Designing an antibody against a Bacteroidaceae sensor kinase

The target is a sensor histidine kinase/response regulator from Bacteroidaceae, possibly just one domain of it. The site is largely helical, with nonpolar side chains lying among polar and charged ones.

Target sequence: MKLRGKLLGLTESDEVKLPEIKSNDSALMERVMRSIQENIANPDFSVESLAEAVGLSRVQLHRKLKELTGLPASDLIRNVRMKHAATLLKENKVNIAQVAYAVGYTNQTYFSTCFRKYWGVSPTDYIEKVSQ

Starting antibody Fv: VH: EVQLVESGGGLVQPGGSLRLSCAASGFSFSFYDMNWVRQAPGKGLEWVANIEFFGGTTYYVDSVRGRFTISRDNAKNSLYLQMNSLRAEDTAVYYCARRALIFVSPGSNYFDYWGQGTLVTVSS VL: DIQMTQSPSTLSASVGDRVTITCRASQSVNHDLAWYQQKPRKAPKLLIYKTSNRQSGVPSRFSGSGSGTEFTLTISSLQPDDFATYYCQQEILFTITFGGGTKVEIK

The predicted pose of the binder on its target:
């Protein structure tokens, strides 16, 4: 490898890199996030589906997402789903089972387990806190 | 380089309206929750509004609810704040602020980049 | 409503001093507390997120700690560039609250 200082000091100038608003990496992340958003409720949406949608192999997608976000593709999909689930619960217009289906889960118990793992509280407890 | 540039501030009479804009560049704007934070002269920071990247859900501090509207145009990489029925207590520098990526760390609700601010003065 | 109380409101110190700023929440905020630095007529700059993580580019003399309702920002050896106002910030239930600020001045 190379040293961190070498990368920071030698490879790029800030002026050359920073003016590019629509780099290939930004465009890729936009397509990734759009695909996840459009498929958020689809329980069959997978890392393979995401890779296909953005024109990458599963390995290429994993490498790029780890580089850009620090996450595997499966974790990214789950985290976006869990964030949206919390928003739906706060809006308090649908019940927990409906929220689970809205974010692509077919099993409410499994959804609740994932939600608790991500947020540190169950969906029921979360609703109770935001309803007060 | 991440840049957030606010505009649209100025002097307005009580009861008037202003529309603030924030032009974003150097990052994938559509993936970030975006916020307005204000600071009255000589005072501390006050969060005003948030708009989520997914679904466009909006949140407001109680003192502006019903008077201010936060919105975004992802195609133009722009955030807006429509301010109606302005009051003297709305006088402040208004900052556009980017919320850190929420899907990297659960419960991450801090602002990693801020604009320079635009001054709104509500005075007779 | 969660309230954030910062202390002290103003602090006079000399270059090289160890400085500690305290933020107390009216309710537990777990580890979701952030610290910002603001210089006159400038936008705030993120220093610390999630209680103790330094943002990229922030000098190692800045550190954060705490849990529950009480959190601290420490500057181990104050430098001339560190004279500024510091704010803590948290979020609970989609409501974001800042502390009242601590101004660090040259003695």
């Amino acid at each position: 490898m190379k040293l961190r200082g070498k990368l920071l000091g030698l490879t790029e100038s800030d002026e050359v890199k920073l003016p590019e608003i629509k780099s290939n990496d930004s465009a890729l992340m936009e397509r990734v996030m759009r695909s996840i958003q459009e498929n958020i409720a689809n329980p069959d949406f997978s890392v393979e589906s995401l890779a296909e949608a953005v024109g990458l192999s599963r390995v290429q997608l994993h490498r790029k997402l780890k580089e850009l976000t620090g996450l595997p593709a499966s974790d990214l999909i789950r985290n976006v789903r869990m964030k949206h689930a919390a928003t739906l619960l706060k809006e308090n217009k649908v019940n927990i089972a409906q929220v689970a289906y809205a974010v692509g889960y077919t099993n409410q118990t499994y959804f609740s387990t994932c939600f608790r793992k991500y947020w540190g509280v169950s969906p029921t407890d979360y609703i109770e806190k935001v309803s007060q | 380089e991440v840049q957030l540039v606010e505009s649209g501030g100025g002097l307005v009479q009580p009861g008037g309206s202003l529309r603030l804009s924030c032009a974003a560049s150097g990052f994938s704007f559509s993936f970030y929750d975006m916020n307005w934070v204000r600071q009255a002269p000589g005072k501390g920071l006050e969060w005003v509004a948030n708009i989520e990247f997914f679904g466009g859900t909006t949140y407001y501090v109680d003192s502006v609810r019903g008077r201010f509207t936060i919105s975004r145009d992802n195609a133009k990489n722009s955030l807006y704040l429509q301010m109606n029925s302005l009051r003297a207590e709305d006088t402040a520098v208004y900052y556009c602020a980017r919320r850190a990526l929420i899907f990297v760390s659960p419960g991450s609700n801090y602002f990693d980049y801020w604009g320079q601010g635009t001054l709104v003065t509500v005075s007779s | 409503d969660i309230q954030m109380t910062q202390s002290p409101s103003t602090l006079s110190a000399s270059v090289g001093d160890r400085v500690t700023i305290t933020c107390r929440a009216s309710q537990s905020v777990n580890h979701d507390l952030a610290w910002y630095q603001q210089k006159p007529r400038k936008a705030p700059k993120l220093l610390i997120y999630k209680t103790s993580n330094r943002q990229s580019g922030v000098p190692s003399r800045f550190s954060g700690s705490g849990s529950g309702t009480e959190f601290t920002l420490t500057i181990s050896s104050l430098q001339p560039d560190d004279f500024a106002t510091y704010y803590c910030q948290q979020e609970i239930l989609f409501t974001i609250t800042f502390g009242g600020g601590t101004k660090v001045e040259i003695k």

The binding verdicts here rest on how interfaces score in predicted structures, so nothing is measured. Antibody residues are marked VH or VL and numbered sequentially along each chain; unmarked residues belong to the target. The starting design is the first lead.

Trial 1. What does VH F31N + VH F54S do? VH F31 rests on M29, E30 and M33, and VH F54 on Q37, I40 and H84. Prediction: The variant is expected to be a weaker binder, and no reliable pose emerges. Small polar groups probably cannot replace the surface of two rings, though their separate costs are unknown.

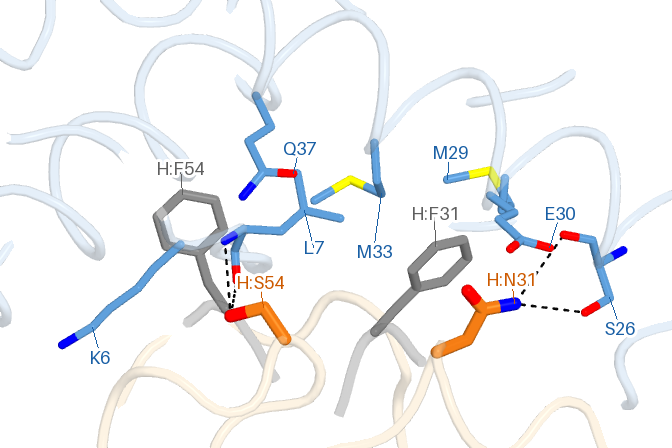
VH F31N + VH F54S near M29, E30, M33 and Q37, with old side chains gray, new ones orange and target residues blue. The close-ups each come from a single predicted structure, whose polar contacts are dashed; some don't hold up in repeat predictions, and the text doesn't count them.

Trial 2. How does VH P106K fare, given that the proline lies against Y118? Prediction: It is predicted to be tolerated, and the current lead stays. The lysine hydrogen-bonds to the backbone of K117, perhaps making up for the lost packing.

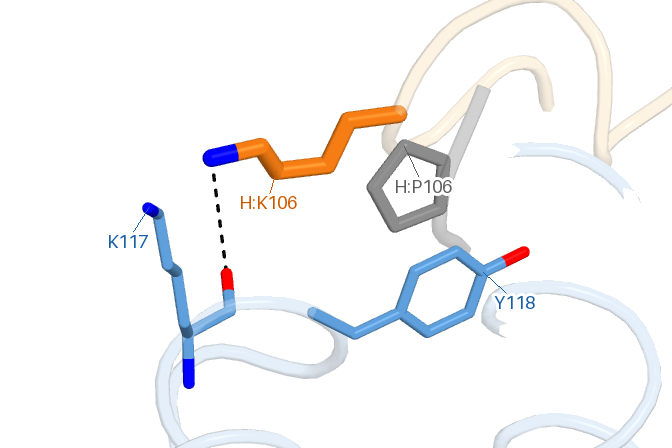
VH P106K beside K117 and Y118.

Trial 3. What follows from VH F54T + VL L93Q? VH F54 covers Q37, I40 and H84, while VL L93 touches K129 and V130. Prediction: The pair scores below the current lead, with its placement uncertain. Both substitutions exchange nonpolar contact for polar groups, so either could be responsible.

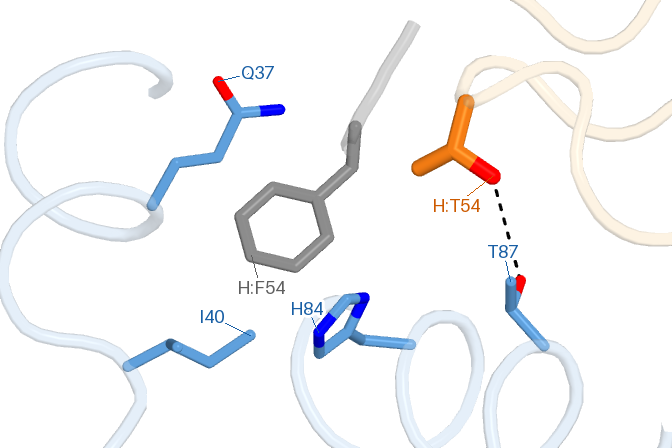
VH F54T with Q37, I40, H84 and T87.

Trial 4. What about VH F31R + VH E52L? VH F31 meets M29, E30 and M33; VH E52 forms a salt bridge with K83 and a hydrogen bond to T87. Prediction: This is predicted to weaken binding, and the model finds no dependable pose. Leucine can make neither polar bond, and arginine may suit the methionines poorly.

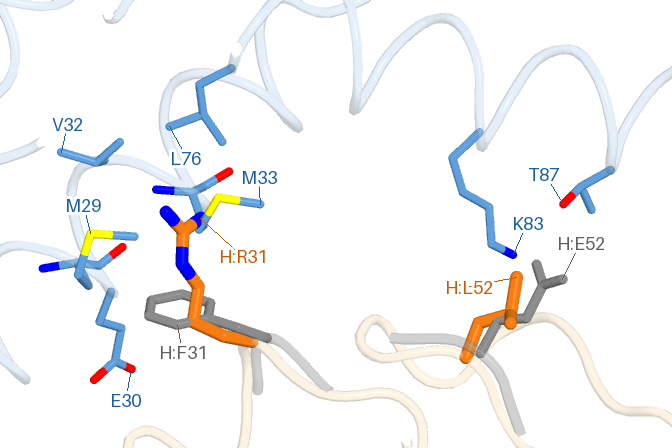
VH F31R + VH E52L laid onto the earlier pose, near M29, E30, M33, K83 and T87.

Trial 5. Where does VH Y59L + VH F103H leave the design? VH Y59 leans on K90, and VH F103 contacts M33 and L76 while its backbone bonds to N79. Prediction: It scores level with the current lead, which is kept. The leucine still touches K90, but the histidine has no stable partner. The antibody shifts, and VH E52 and VH I102 lose their contacts with K83. These losses do not explain the even result.

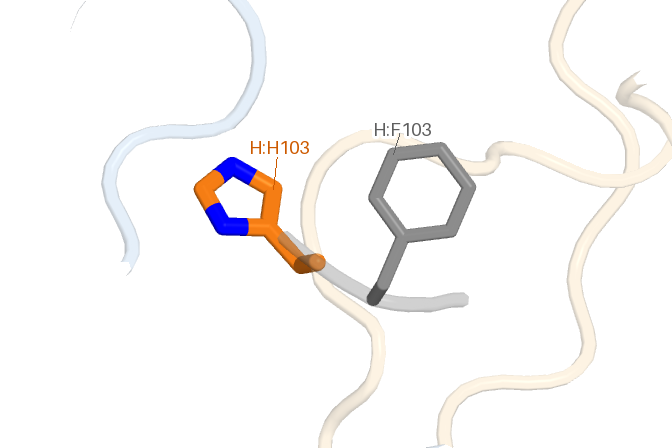
VH F103H with the old binder laid onto the new pose, and no target residue close enough to draw.

Trial 6. What happens with VH F31Y + VH F53I? Both original rings touch M33, and VH F31 also reaches M29 and E30. Prediction: The combination is expected to hurt, and its pose is unresolved. An added hydroxyl or a branched side chain might fit badly around M33, but the two effects cannot be separated.

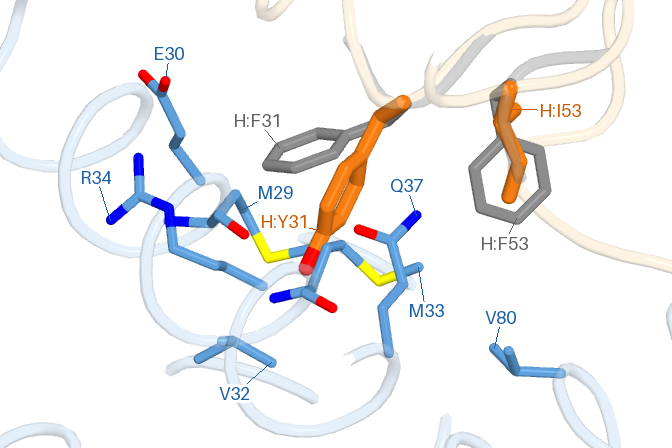
VH F31Y + VH F53I laid onto the earlier pose, near M29, E30, M33 and Q37.

Trial 7. How does VH F54V + VL F94L compare? VH F54 sits on Q37, I40 and H84, and VL F94 on A86, K90 and Y126. Prediction: Little change in binding is expected, so neither is adopted. In a shifted pose, the valine meets V80 and the leucine meets W119. New nonpolar contacts may offset the old ones, or one substitution may mask the other.

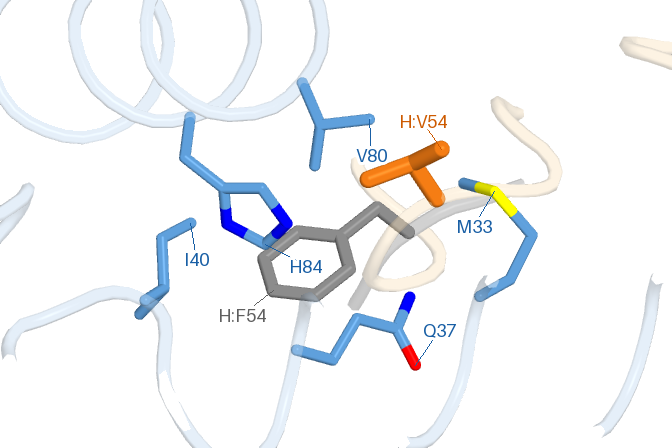
VH F54V among M33, Q37, I40, V80 and H84.

Trial 8. What is the effect of VH E52N, at the glutamate that bonds to K83 and T87? Prediction: This substitution alone is predicted to be damaging, leaving no trustworthy pose. Asparagine is shorter and neutral, so lost reach or charge is the likely cause. Trial 5 lost the salt bridge without a net penalty, however, so that bond may not be the whole story.

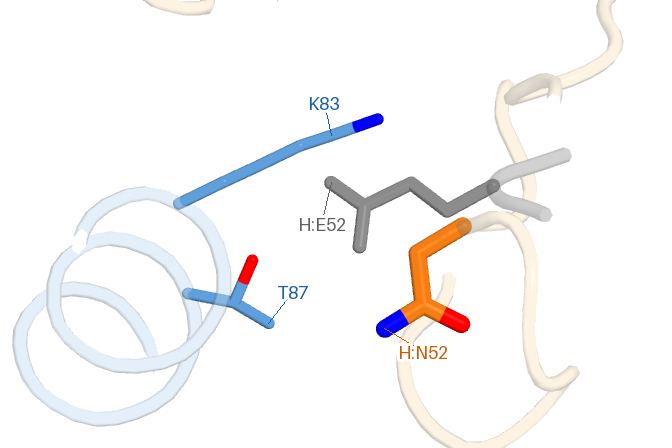
VH E52N beside K83 and T87.

Trial 9. What comes of VH F54S + VH P106T? The phenylalanine contacts Q37, I40 and H84, and the proline contacts Y118. Prediction: A weaker binder is expected, with no well-defined docking. Suspicion falls on the serine, since VH P106 has already accepted lysine and every variant with a small polar residue at VH 54 has scored lower.

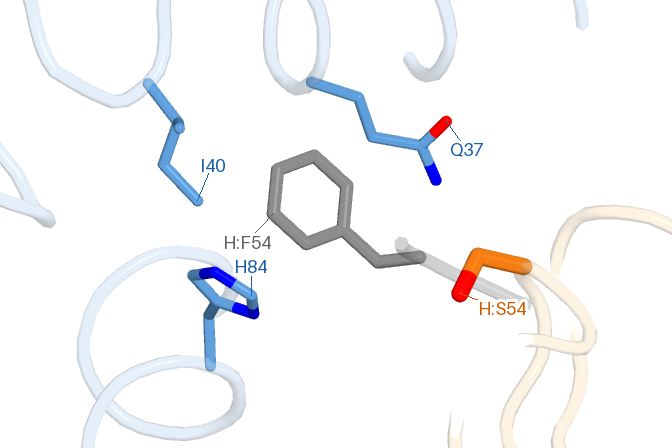
VH F54S with Q37, I40 and H84.

Trial 10. How does the interface respond to VH F31Q + VH F53W? VH F31 spans M29, E30 and M33, and VH F53 adjoins M33. Prediction: The pair is predicted to be tolerated, without displacing the current lead. The pose moves: glutamine touches I21 and S26 and hydrogen-bonds to E30, while tryptophan covers M29, E30 and M33. The larger ring seems to inherit the job of VH F31, though the salt bridge from VH D33 to K83 is lost.

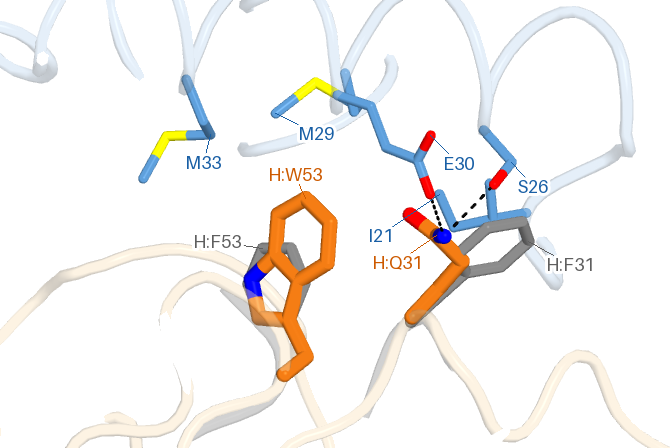
VH F31Q + VH F53W near I21, S26, M29, E30 and M33, with the old binder laid onto the new pose.

Trial 11. What does VH S105K + VH P106S change? VH S105 only grazes Y118, while VH P106 rests against it. Prediction: The variant scores about the same and is set aside. The lysine remains marginal and the new serine makes no lasting contact. Elsewhere, VH L101 reaches P19 and VL Y49 engages V16, which may compensate.

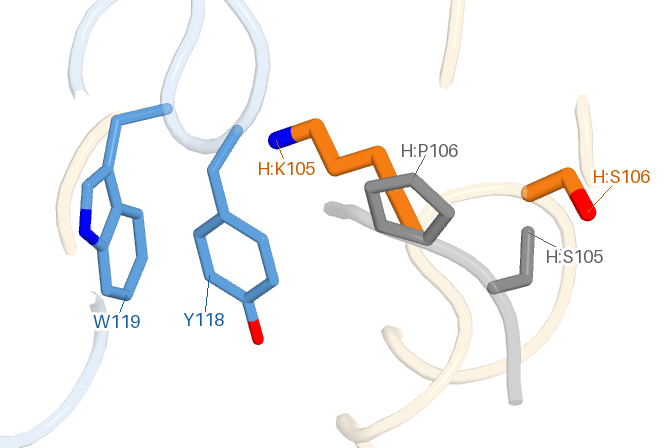
VH S105K + VH P106S near Y118 and W119, with the old binder laid onto the new pose.

Trial 12. What does VL F94L do by itself, replacing the ring on A86, K90 and Y126? Prediction: It is predicted to strengthen binding and becomes the current lead. Leucine keeps A86 and gains W119, suggesting a better nonpolar fit. VH Y110 also reaches L18, and VH R99 is no longer close to the like-charged K83. In hindsight, VH F54V probably cancelled this benefit in trial 7.

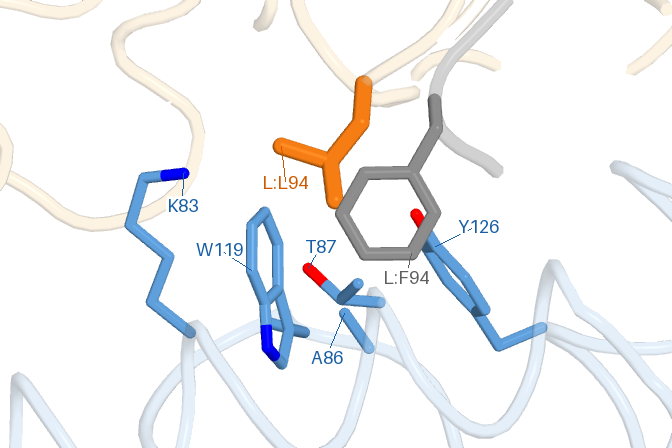
VL F94L near A86, W119 and Y126, with the old binder laid onto the new pose.

Trial 13. What results from VH S28H + VH F31Y? In the current lead, VH S28 touches I21 and bonds to its backbone, while VH F31 contacts I21, S26, M29, E30 and M33. Prediction: The design scores below the current lead. As the pose shifts, histidine loses contact, tyrosine touches only I21 and L68, and VH R99 returns toward K83. Either larger side chain could be disturbing the fit.

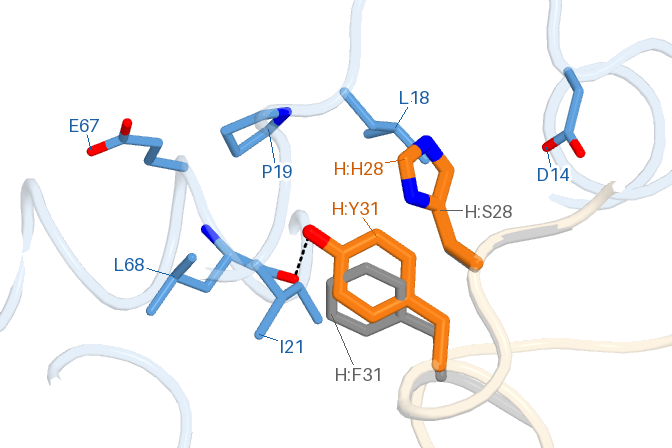
VH S28H + VH F31Y near L18, P19, I21 and L68, with the old binder laid onto the new pose.

Trial 14. How does VH G55F + VH I102L perform? VH G55 has no consistent contact; VH I102 lies against K83 and bonds through its backbone to Y118. Prediction: This is expected to be a much stronger binder, and both substitutions enter the current lead. The new ring lies across V80, K83 and H84, while the leucine has no regular partner. With the antibody repositioned, VH S28, VH T57 and VH T58 gain hydrogen bonds to S26, T87 and K90, respectively. Filling unused space with a ring is a plausible cause, but neither substitution is tested alone.

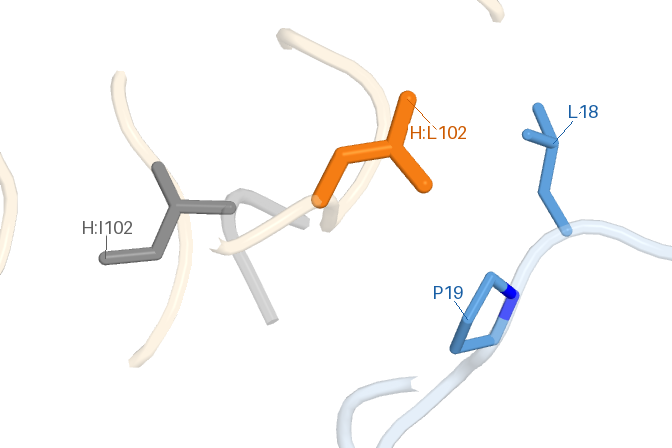
VH I102L near L18 and P19, with the old binder laid onto the new pose.

Trial 15. What happens with VH P106G, now that the proline touches both Y118 and W119? Prediction: It is expected to hurt. Glycine only brushes Y118, and VH F55 loses V80 and K83. Since lysine and serine were accepted in an earlier lead, glycine's flexibility may be the problem, or the proline may matter more in this pose.

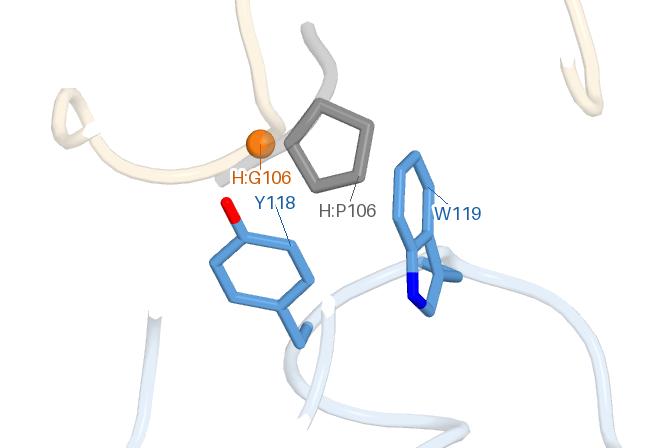
VH P106G beside Y118 and W119.

Trial 16. What does VH F103I + VH V104P bring? VH F103 now contacts L71 and L76 and bonds through its backbone to N79; VH V104 skims L71 and Y118. Prediction: The pair is predicted to weaken binding sharply. Proline takes over L76 and N79, and isoleucine is left without a steady contact. The pose shifts, breaking the bonds from VH S28 and VH Y32 to I21 and from VH E52 to K83. Proline's constrained backbone may be reshaping the loop.

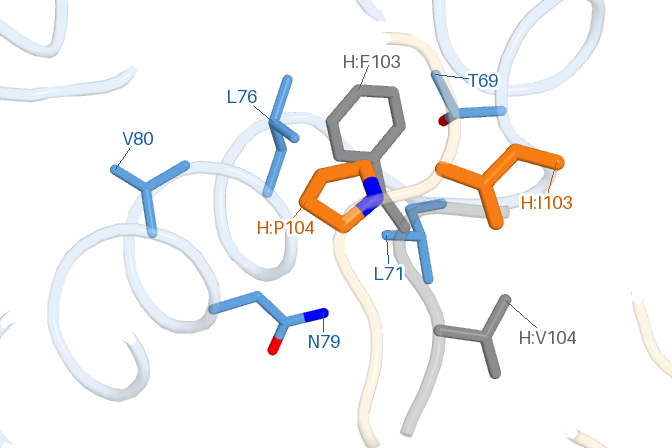
VH F103I + VH V104P among T69, L71, L76, N79 and V80.

Trial 17. How does VH S30K + VH F103I turn out? VH S30 has no settled partner, and VH F103 engages L71, L76 and N79. Prediction: The pair is predicted to be advantageous and becomes the current lead. Lysine forms a salt bridge with E30, while isoleucine only grazes T69 and L71. The charge pair is the likelier source of the gain, though it is not isolated. This result also points to VH V104P as the main problem in trial 16.

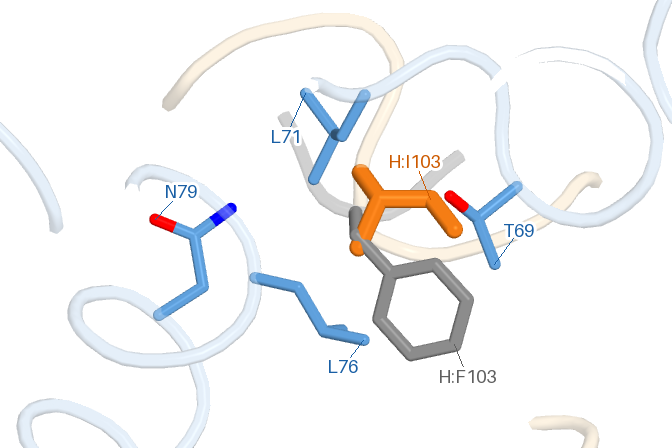
VH F103I near T69, L71, L76 and N79.

The best design carries VH S30K + VH G55F + VH I102L + VH F103I + VL F94L. It scores far above the start, and its interface is modelled with confidence.

Final sequence: VH: EVQLVESGGGLVQPGGSLRLSCAASGFSFKFYDMNWVRQAPGKGLEWVANIEFFFGTTYYVDSVRGRFTISRDNAKNSLYLQMNSLRAEDTAVYYCARRALLIVSPGSNYFDYWGQGTLVTVSS VL: DIQMTQSPSTLSASVGDRVTITCRASQSVNHDLAWYQQKPRKAPKLLIYKTSNRQSGVPSRFSGSGSGTEFTLTISSLQPDDFATYYCQQEILLTITFGGGTKVEIK

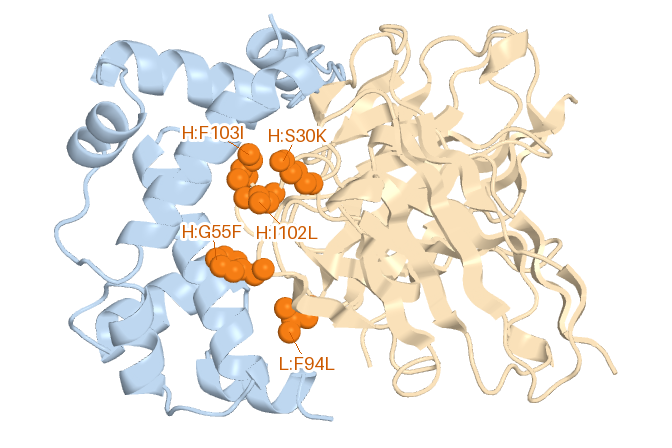
The final complex, with the target pale blue, the binder pale orange and side chains that differ from the start shown as orange spheres.

For this target, the predictions favor broad nonpolar coverage of the helices. Phenylalanines at VH 31, VH 53 and VH 54 gather around M33, and another at VH 55 covers V80, K83 and H84. Leucine is preferred to phenylalanine at VL 94, where it joins VH Y59 against W119 and Y126.

They also favor complementary charges: VH D33 and VH E52 at K83, and probably VH K30 at E30. In the final model, VH R98 pairs with E20, VH S28 and VH Y32 bond to the backbone of I21, and VL residues including Y49 and R54 line the loop from T11 to L18. Most of these supporting contacts are never tested directly.

The predictions argue against asparagine at VH 52 and glycine at VH 106. On the less direct evidence of paired substitutions, they also discourage leucine at VH 52, small polar residues at VH 54, tyrosine at VH 31 and proline at VH 104.